Student: The target is a bacterial BrnT family toxin: MSFEQAAEAFFDPFLKIIDASQRDETRDAMIGRDDIGRLLFVVHLLFEDDGIRLISARRATREERRFYENE

The starting nanobody, numbered sequentially along its chain, is: QVQLQESGGGVVGPGGSLRLACAFSGRISGITGMAWFRQTPGEERDFVAAISRRTGSASYGDFVEGRFTITRDNAKNTVNLQMNFLKPEDTADYYCAALSLLSPDYLRLYWGQGTQVTVSS

Structure prediction before any mutation:
């Protein structure tokens, strides 16, 4: 899926953020619904200037959906 | 590179209505979504509403409870927030925001200057 489509999920009011850091690299993952209702898992970097670099985007797994739904 | 200009704030009595507008200018071709947030002094910004530029799909914060409607006009590069049945707890600074894809893998969130809404008896 394109990052243009994935960007819409950052406006999901029920989105969840989890730490996706590895070794010496700080990353977050966002689980949120896009503008057509797909639940996405988006790995990204957040910058102080309100910038977001997208690393990867995919549909959420069943376990990630359960996490999103249970808060 | 994106400029946002809010308008429509003011003072209104409980149960009243206001219509906020936000105009976007500059490098607007990358905008994917538009939103309204609000903030009271000493608190973090609260999500009010968002709308997809591409599909017009809208979402709302829980406190909205069906009272507000976000709309967009892509031809005029505006987003509006119709606020009905206003309550004193809706008193806040309201900020327009735009999420723009600046390159294939980089987003930036842009903010307006805010417009004050005051609901008082």
């Amino acid at each position: 899926m394109s990052f243009e489509q994935a960007a819409e999920a950052f406006f999901d009011p029920f989105l969840k953020i989890i730490d996706a850091s590895q070794r010496d690299e700080t990353r977050d993952a966002m689980i949120g619904r896009d503008d057509i209702g797909r639940l996405l898992f988006v790995v990204h970097l957040l910058f102080e200037d309100d910038g977001i670099r997208l690393i990867s985007a995919r549909r959420a797994t069943r376990e990630e959906r359960r996490f999103y739904e249970n808060e | 590179q994106v400029q946002l200009q809010e308008s429509g704030g003011g003072v209104v009595g409980p149960g009243g209505s206001l219509r906020l507008a936000c105009a976007f200018s500059g490098r607007i071709s990358g905008i994917t979504g538009m939103a309204w947030f609000r903030q009271t002094p000493g608190e973090e910004r609260d999500f009010v509403a968002a709308i997809s530029r591409r599909t017009g799909s809208a979402s709302y914060g829980d406190f909205v409870e069906g009272r507000f409607t976000i709309t967009r006009d892509n031809a005029k590069n505006t987003v509006n927030l119709q606020m009905n049945f206003l309550k004193p707890e809706d008193t806040a600074d309201y900020y327009c925001a735009a999420l723009s894809l600046l390159s294939p893998d980089y987003l930036r969130l842009y903010w307006g200057q805010g417009t004050q809404v005051t609901v008082s008896s």

Tutor: Every structure and binding outcome here is computed, and none is measured.

Student: Would A35->I/D105->E leave binding unaffected?

Tutor: No, predicted binding drops. E105 keeps the salt bridge to target R53, but I35 only grazes target F11, where alanine packs, and binder S52 loses target D35. The bulkier isoleucine may shift the fit.

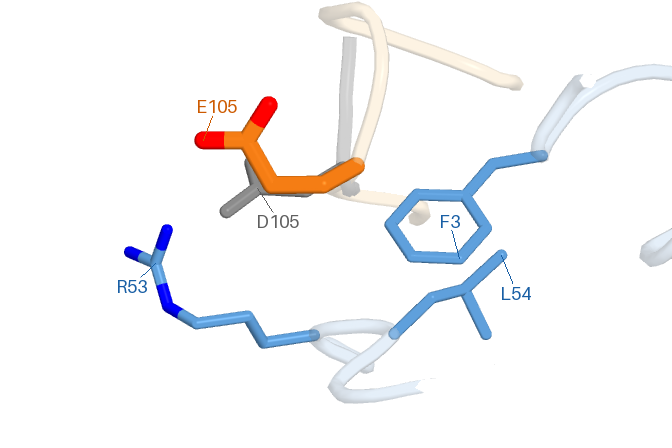
D105->E is shown with the old side chain gray, the new one orange, and target F3, R53 and L54 blue. Here and below, any dashes link polar atoms that lie close in one sampled model; the discussion ignores those that don't recur across predictions.

Student: If the binder carried L99->F/L101->D, would binding strengthen?

Tutor: No, it is predicted to weaken sharply, with no reliable pose. The original leucines rest on target F11 and E4, respectively. Crowding by phenylalanine or repulsion between aspartate and E4 could be responsible.

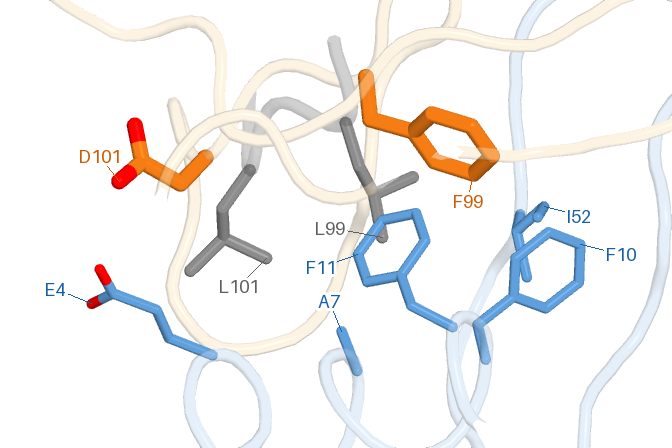
L99->F/L101->D is shown with target E4, A7, F10 and F11.

Student: Is S52->P/R54->H predicted to bind more strongly?

Tutor: No, more weakly. Target D35 loses both its hydrogen bond from binder S52 and its salt bridge with binder R54. Proline cannot donate that bond and histidine is mostly neutral, which probably explains the loss.

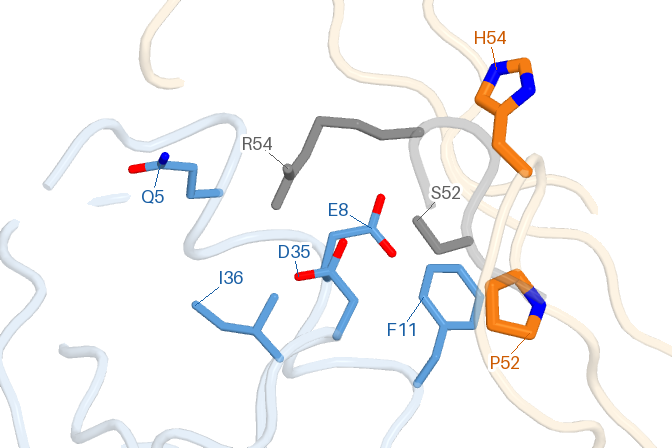
S52->P/R54->H is shown with target E8, F11 and D35.

Student: Judge M34->V/S57->A: does binding drop?

Tutor: No, predicted binding holds steady. Either residue at 34 only brushes target F11, and A57 meets target D35 as serine does. A tie leaves the incumbent, the best design so far, unchanged.

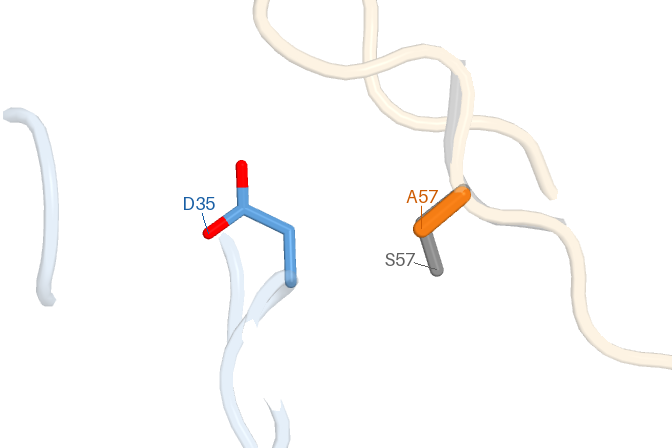
S57->A is shown with target D35.

Student: Is A50->I/L101->G a better binder than the incumbent?

Tutor: No, it is modelled as far poorer, and its placement is uncertain. Binder A50 lies against target F11, where a branched replacement might clash, while glycine removes the side chain touching target E4.

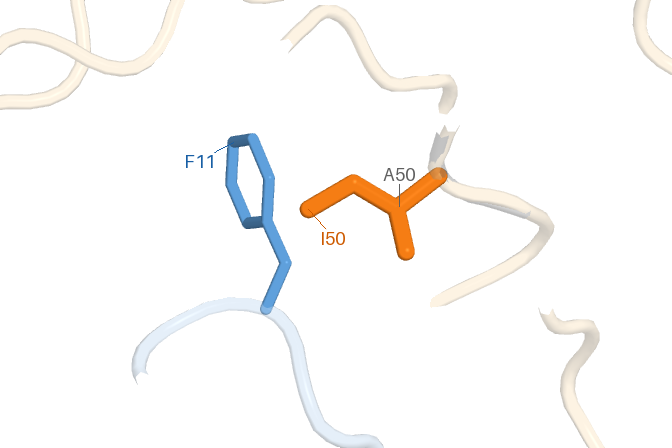
A50->I is laid onto the earlier design's pose, beside target F11.

Student: Would G33->A/S59->L bind better or worse?

Tutor: Neither; the prediction is about the same. A33 adds packing against target F11, but L59 lets go of target P13, and binder S52 loses its hydrogen bond to target D35. These may cancel out.

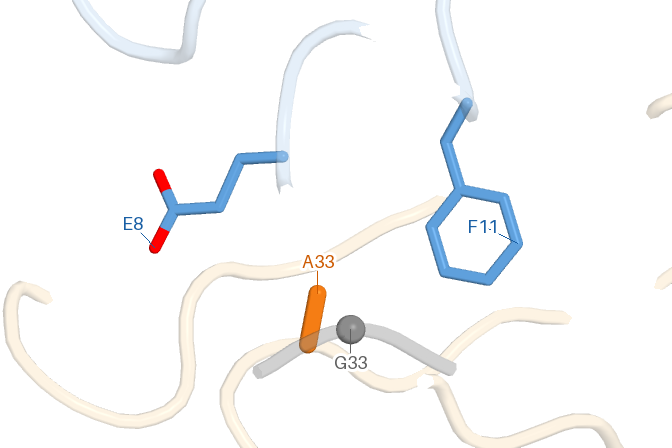
G33->A is shown with target E8 and F11.

Student: Is it true that G33->V/Y106->M leaves binding unaffected?

Tutor: Yes, predicted binding is essentially unaffected. V33 reaches target E8 and F11, while M106 keeps tyrosine's contacts with target F47, I52 and R53, though not G51. An aromatic ring seems dispensable there.

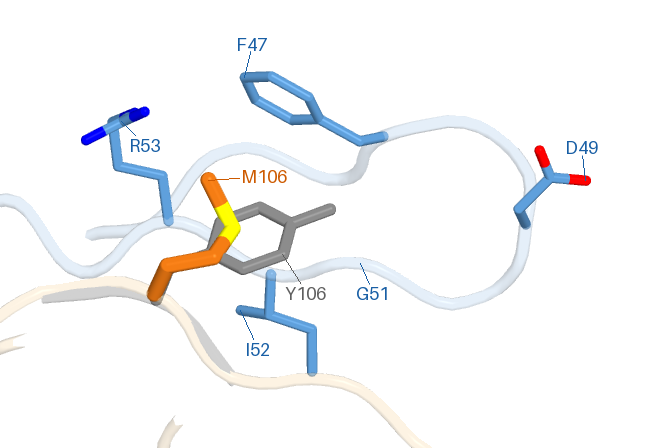
Y106->M is shown with target F47, G51, I52 and R53.

Student: With G33->K/D105->Y, would binding get stronger?

Tutor: No, it is expected to weaken. K33 pairs with target D35, while binder R54 switches from D35 to target E8. Y105 keeps the backbone hydrogen bond to target L54 but loses the salt bridge to target R53, a plausible cost.

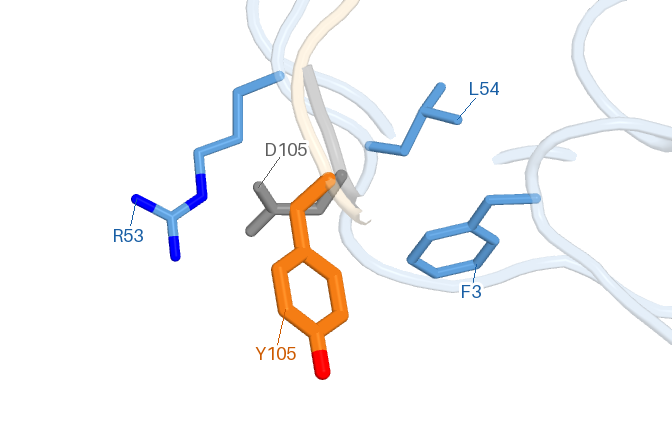
D105->Y is shown with target F3, R53 and L54.

Student: Is the A50->L/T55->S variant predicted to bind more strongly?

Tutor: No, it appears comparable. L50 still rests on target F11, and position 55 stays peripheral. Binder T32 and S52 gain contact with F11 as binder A35 loses it, so the interface seems to rearrange around leucine.

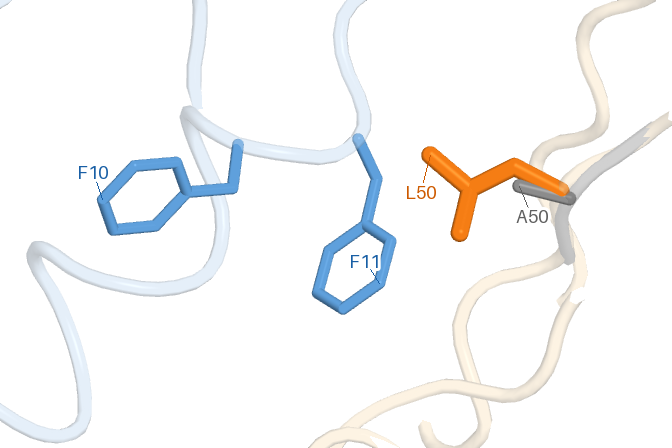
A50->L is shown beside target F10 and F11, with the old binder laid onto the new pose.

Student: Judge S59->Y/L109->G: does binding drop?

Tutor: Yes, predicted binding drops, and no dependable pose emerges. In the incumbent, S59 touches target P13, while L109 covers target F11 and pairs its backbone with target D50. Glycine may loosen that segment, or tyrosine may fit poorly.

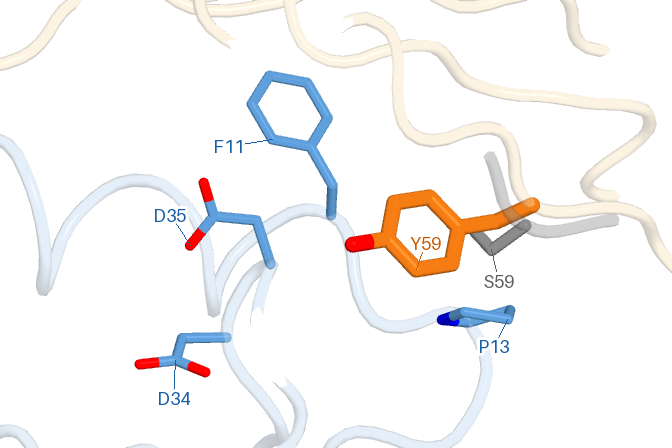
S59->Y is shown with target F11, P13, D34 and D35.

Student: Is Y106->S/L107->I a better binder than the incumbent?

Tutor: No, it is predicted to be much poorer, with its position unresolved. Binder Y106 lies across target F47 and the G51 to R53 stretch, while L107 nestles among target A7, F10, I52 and L54. Shrinking one and reshaping the other probably undermines a hydrophobic anchor.

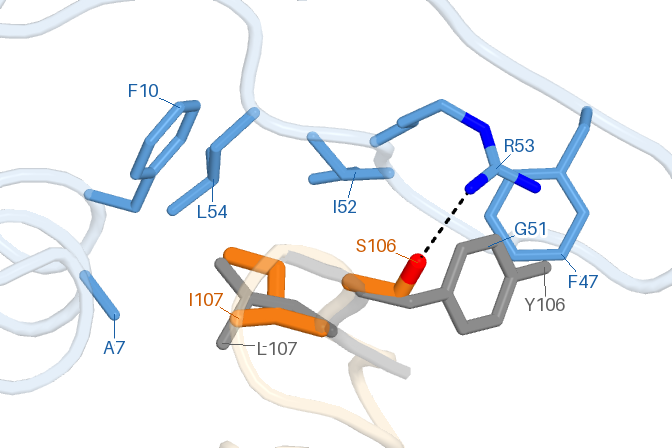
Y106->S/L107->I is shown with target A7, F10, F47, I52 and L54.

Student: Would Y106->N/L107->P bind better or worse?

Tutor: Far worse in the prediction, again without a trustworthy pose. Binder L107 makes a backbone hydrogen bond with target I52. Proline, lacking an amide hydrogen, could disrupt that pairing, and asparagine offers little nonpolar surface.

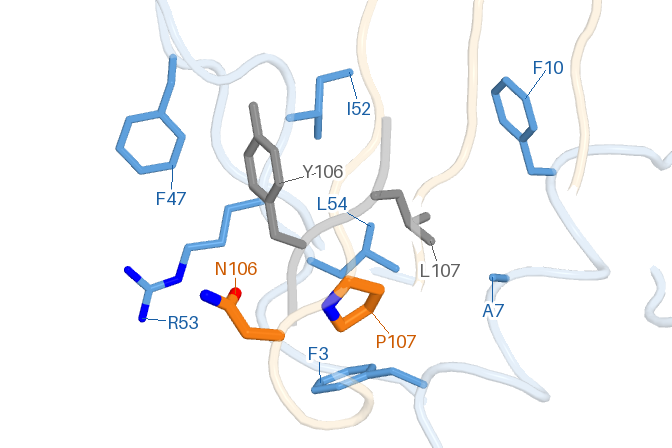
Y106->N/L107->P is shown with target F10, F47, I52 and R53.

Student: Would T32->I/S52->R leave binding unaffected?

Tutor: No, predicted binding rises, and this variant becomes the incumbent. I32 packs against target A7 and F11, where threonine only skims the helix. R52 trades serine's hydrogen bond to target D35 for a salt bridge and hydrogen bond with target E8, while lying against F11 and D35. Both mutations seem suited to a helix mixing nonpolar and acidic residues, though their contributions cannot be separated.

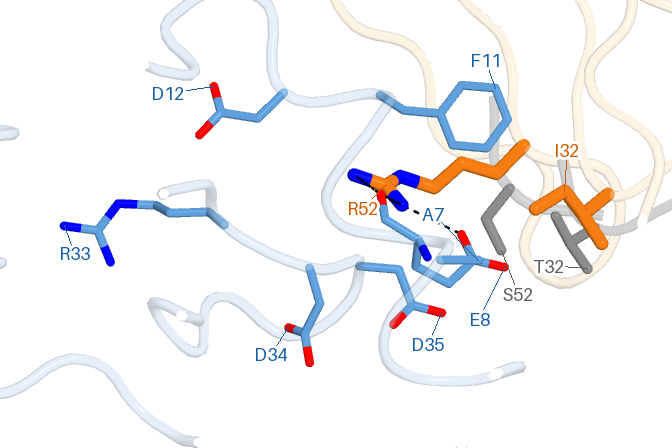
T32->I/S52->R is shown with target A7, E8, F11 and D35.

Student: If this incumbent carried I32->L/Y106->L, would binding strengthen?

Tutor: No, modelled binding stays about the same. L32 keeps target F11 but loses A7, and L106 keeps target F47 and R53 but loses G51 and I52. Both positions apparently tolerate another sizeable hydrophobic residue.

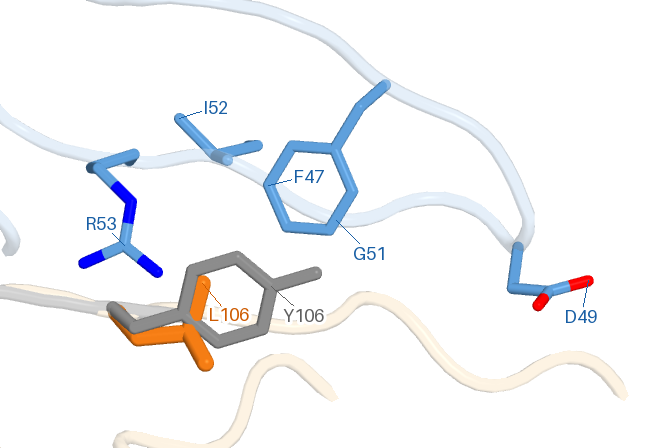
Y106->L is shown with target F47, G51, I52 and R53.

Student: Is L99->I/D105->I predicted to bind more strongly?

Tutor: No, far more weakly, and its pose is unreliable. Isoleucine cannot replace D105's salt bridge to target R53, and branching near the backbone at 99 might disturb leucine's fit against target F11.

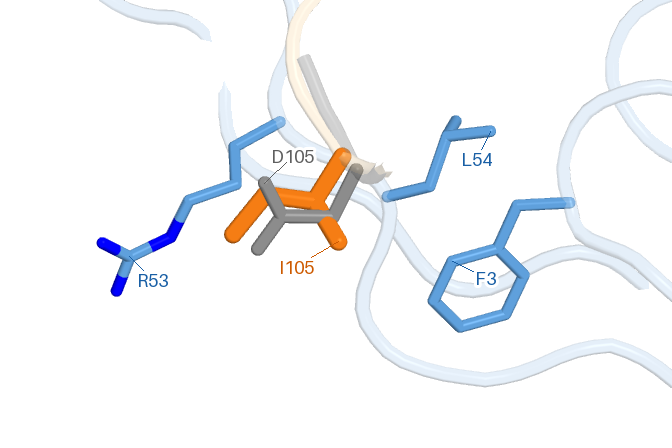
D105->I is shown with target F3, R53 and L54.

Student: Judge L101->R/L107->F: does binding drop?

Tutor: No, predicted binding climbs, and both mutations are carried forward. R101 keeps leucine's packing against target E4 and adds a salt bridge. F107 retains the backbone bond to target I52 while shifting its packing from target F10 and I52 toward F3 and E4. Charge matching and the larger ring may both help.

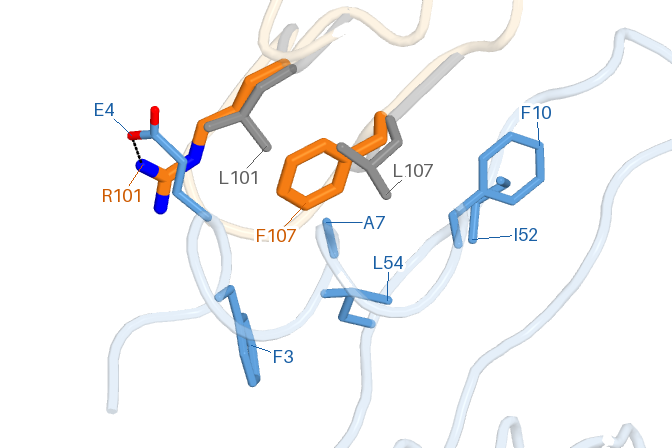
L101->R/L107->F is shown with target F3, E4, A7, I52 and L54.

Student: Is T55->I/L109->F a better binder than that incumbent?

Tutor: Yes, it is predicted to be better, so it takes over. I55 adds packing with target I36 and a backbone hydrogen bond to target D35. F109 exchanges target F10 for F11 and I52, keeping its backbone bond to target D50. The added nonpolar contact may outweigh the salt bridges that binder R52 and R54 lose to target E8 and D35.

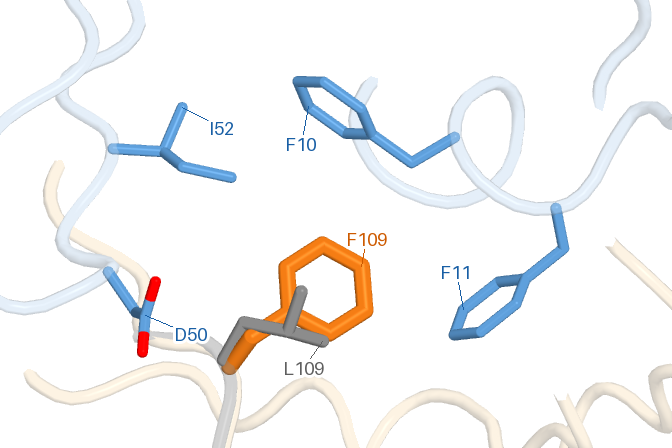
L109->F is shown with target F10, F11, D50 and I52.

Student: Would I28->T/S100->D bind better or worse?

Tutor: Neither; computed binding is about the same, so the incumbent stays. Neither position holds a consistent target contact before or after, which probably explains the tie.

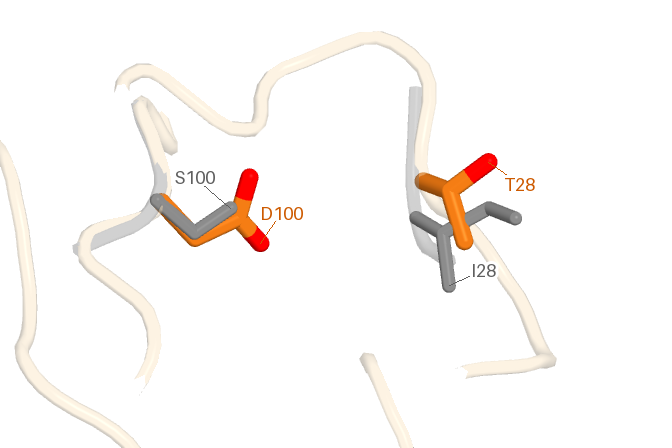
I28->T/S100->D is shown with no target residue near enough to draw.

Student: Which design is best overall?

Tutor: The variant carrying T32->I/S52->R/T55->I/L101->R/L107->F/L109->F has a confidently modelled interface and is predicted to bind far better than the start: QVQLQESGGGVVGPGGSLRLACAFSGRISGIIGMAWFRQTPGEERDFVAAIRRRIGSASYGDFVEGRFTITRDNAKNTVNLQMNFLKPEDTADYYCAALSRLSPDYFRFYWGQGTQVTVSS

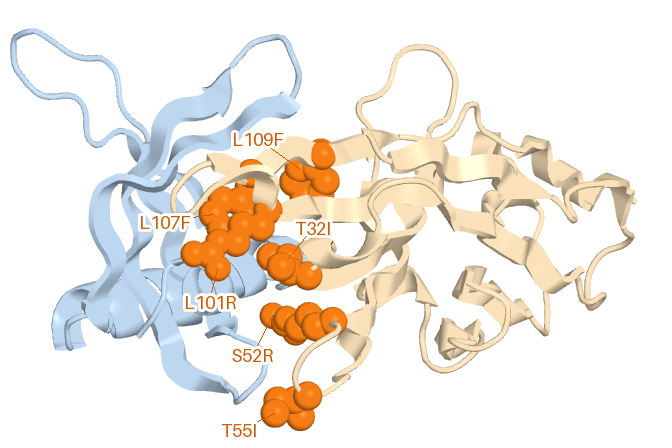
The final complex shows the target pale blue, the binder pale orange, and side chains differing from the start as orange spheres.

Student: What does this target want from a binder?

Tutor: The predictions favor a CDR3 loop whose backbone at 105, 107 and 109 pairs with target L54, I52 and D50. Along it, they favor aspartate at 105 facing target R53, a sizeable hydrophobic residue at 106, and phenylalanines at 107 and 109.

Against the target helix, they favor nonpolar binder residues such as I32 and L99 around target A7 and F11, with arginines at 101 and 52 near acidic target E4 and E8. Binder I55 extends the interface to target D35 and I36.

They disfavor variants with proline at binder 52 or 107, glycine at 101 or 109, an acid facing target E4, small polar residues at 106, or the tested replacements of binder L99 and D105. Because every variant pairs two mutations, each single-position preference remains an inference.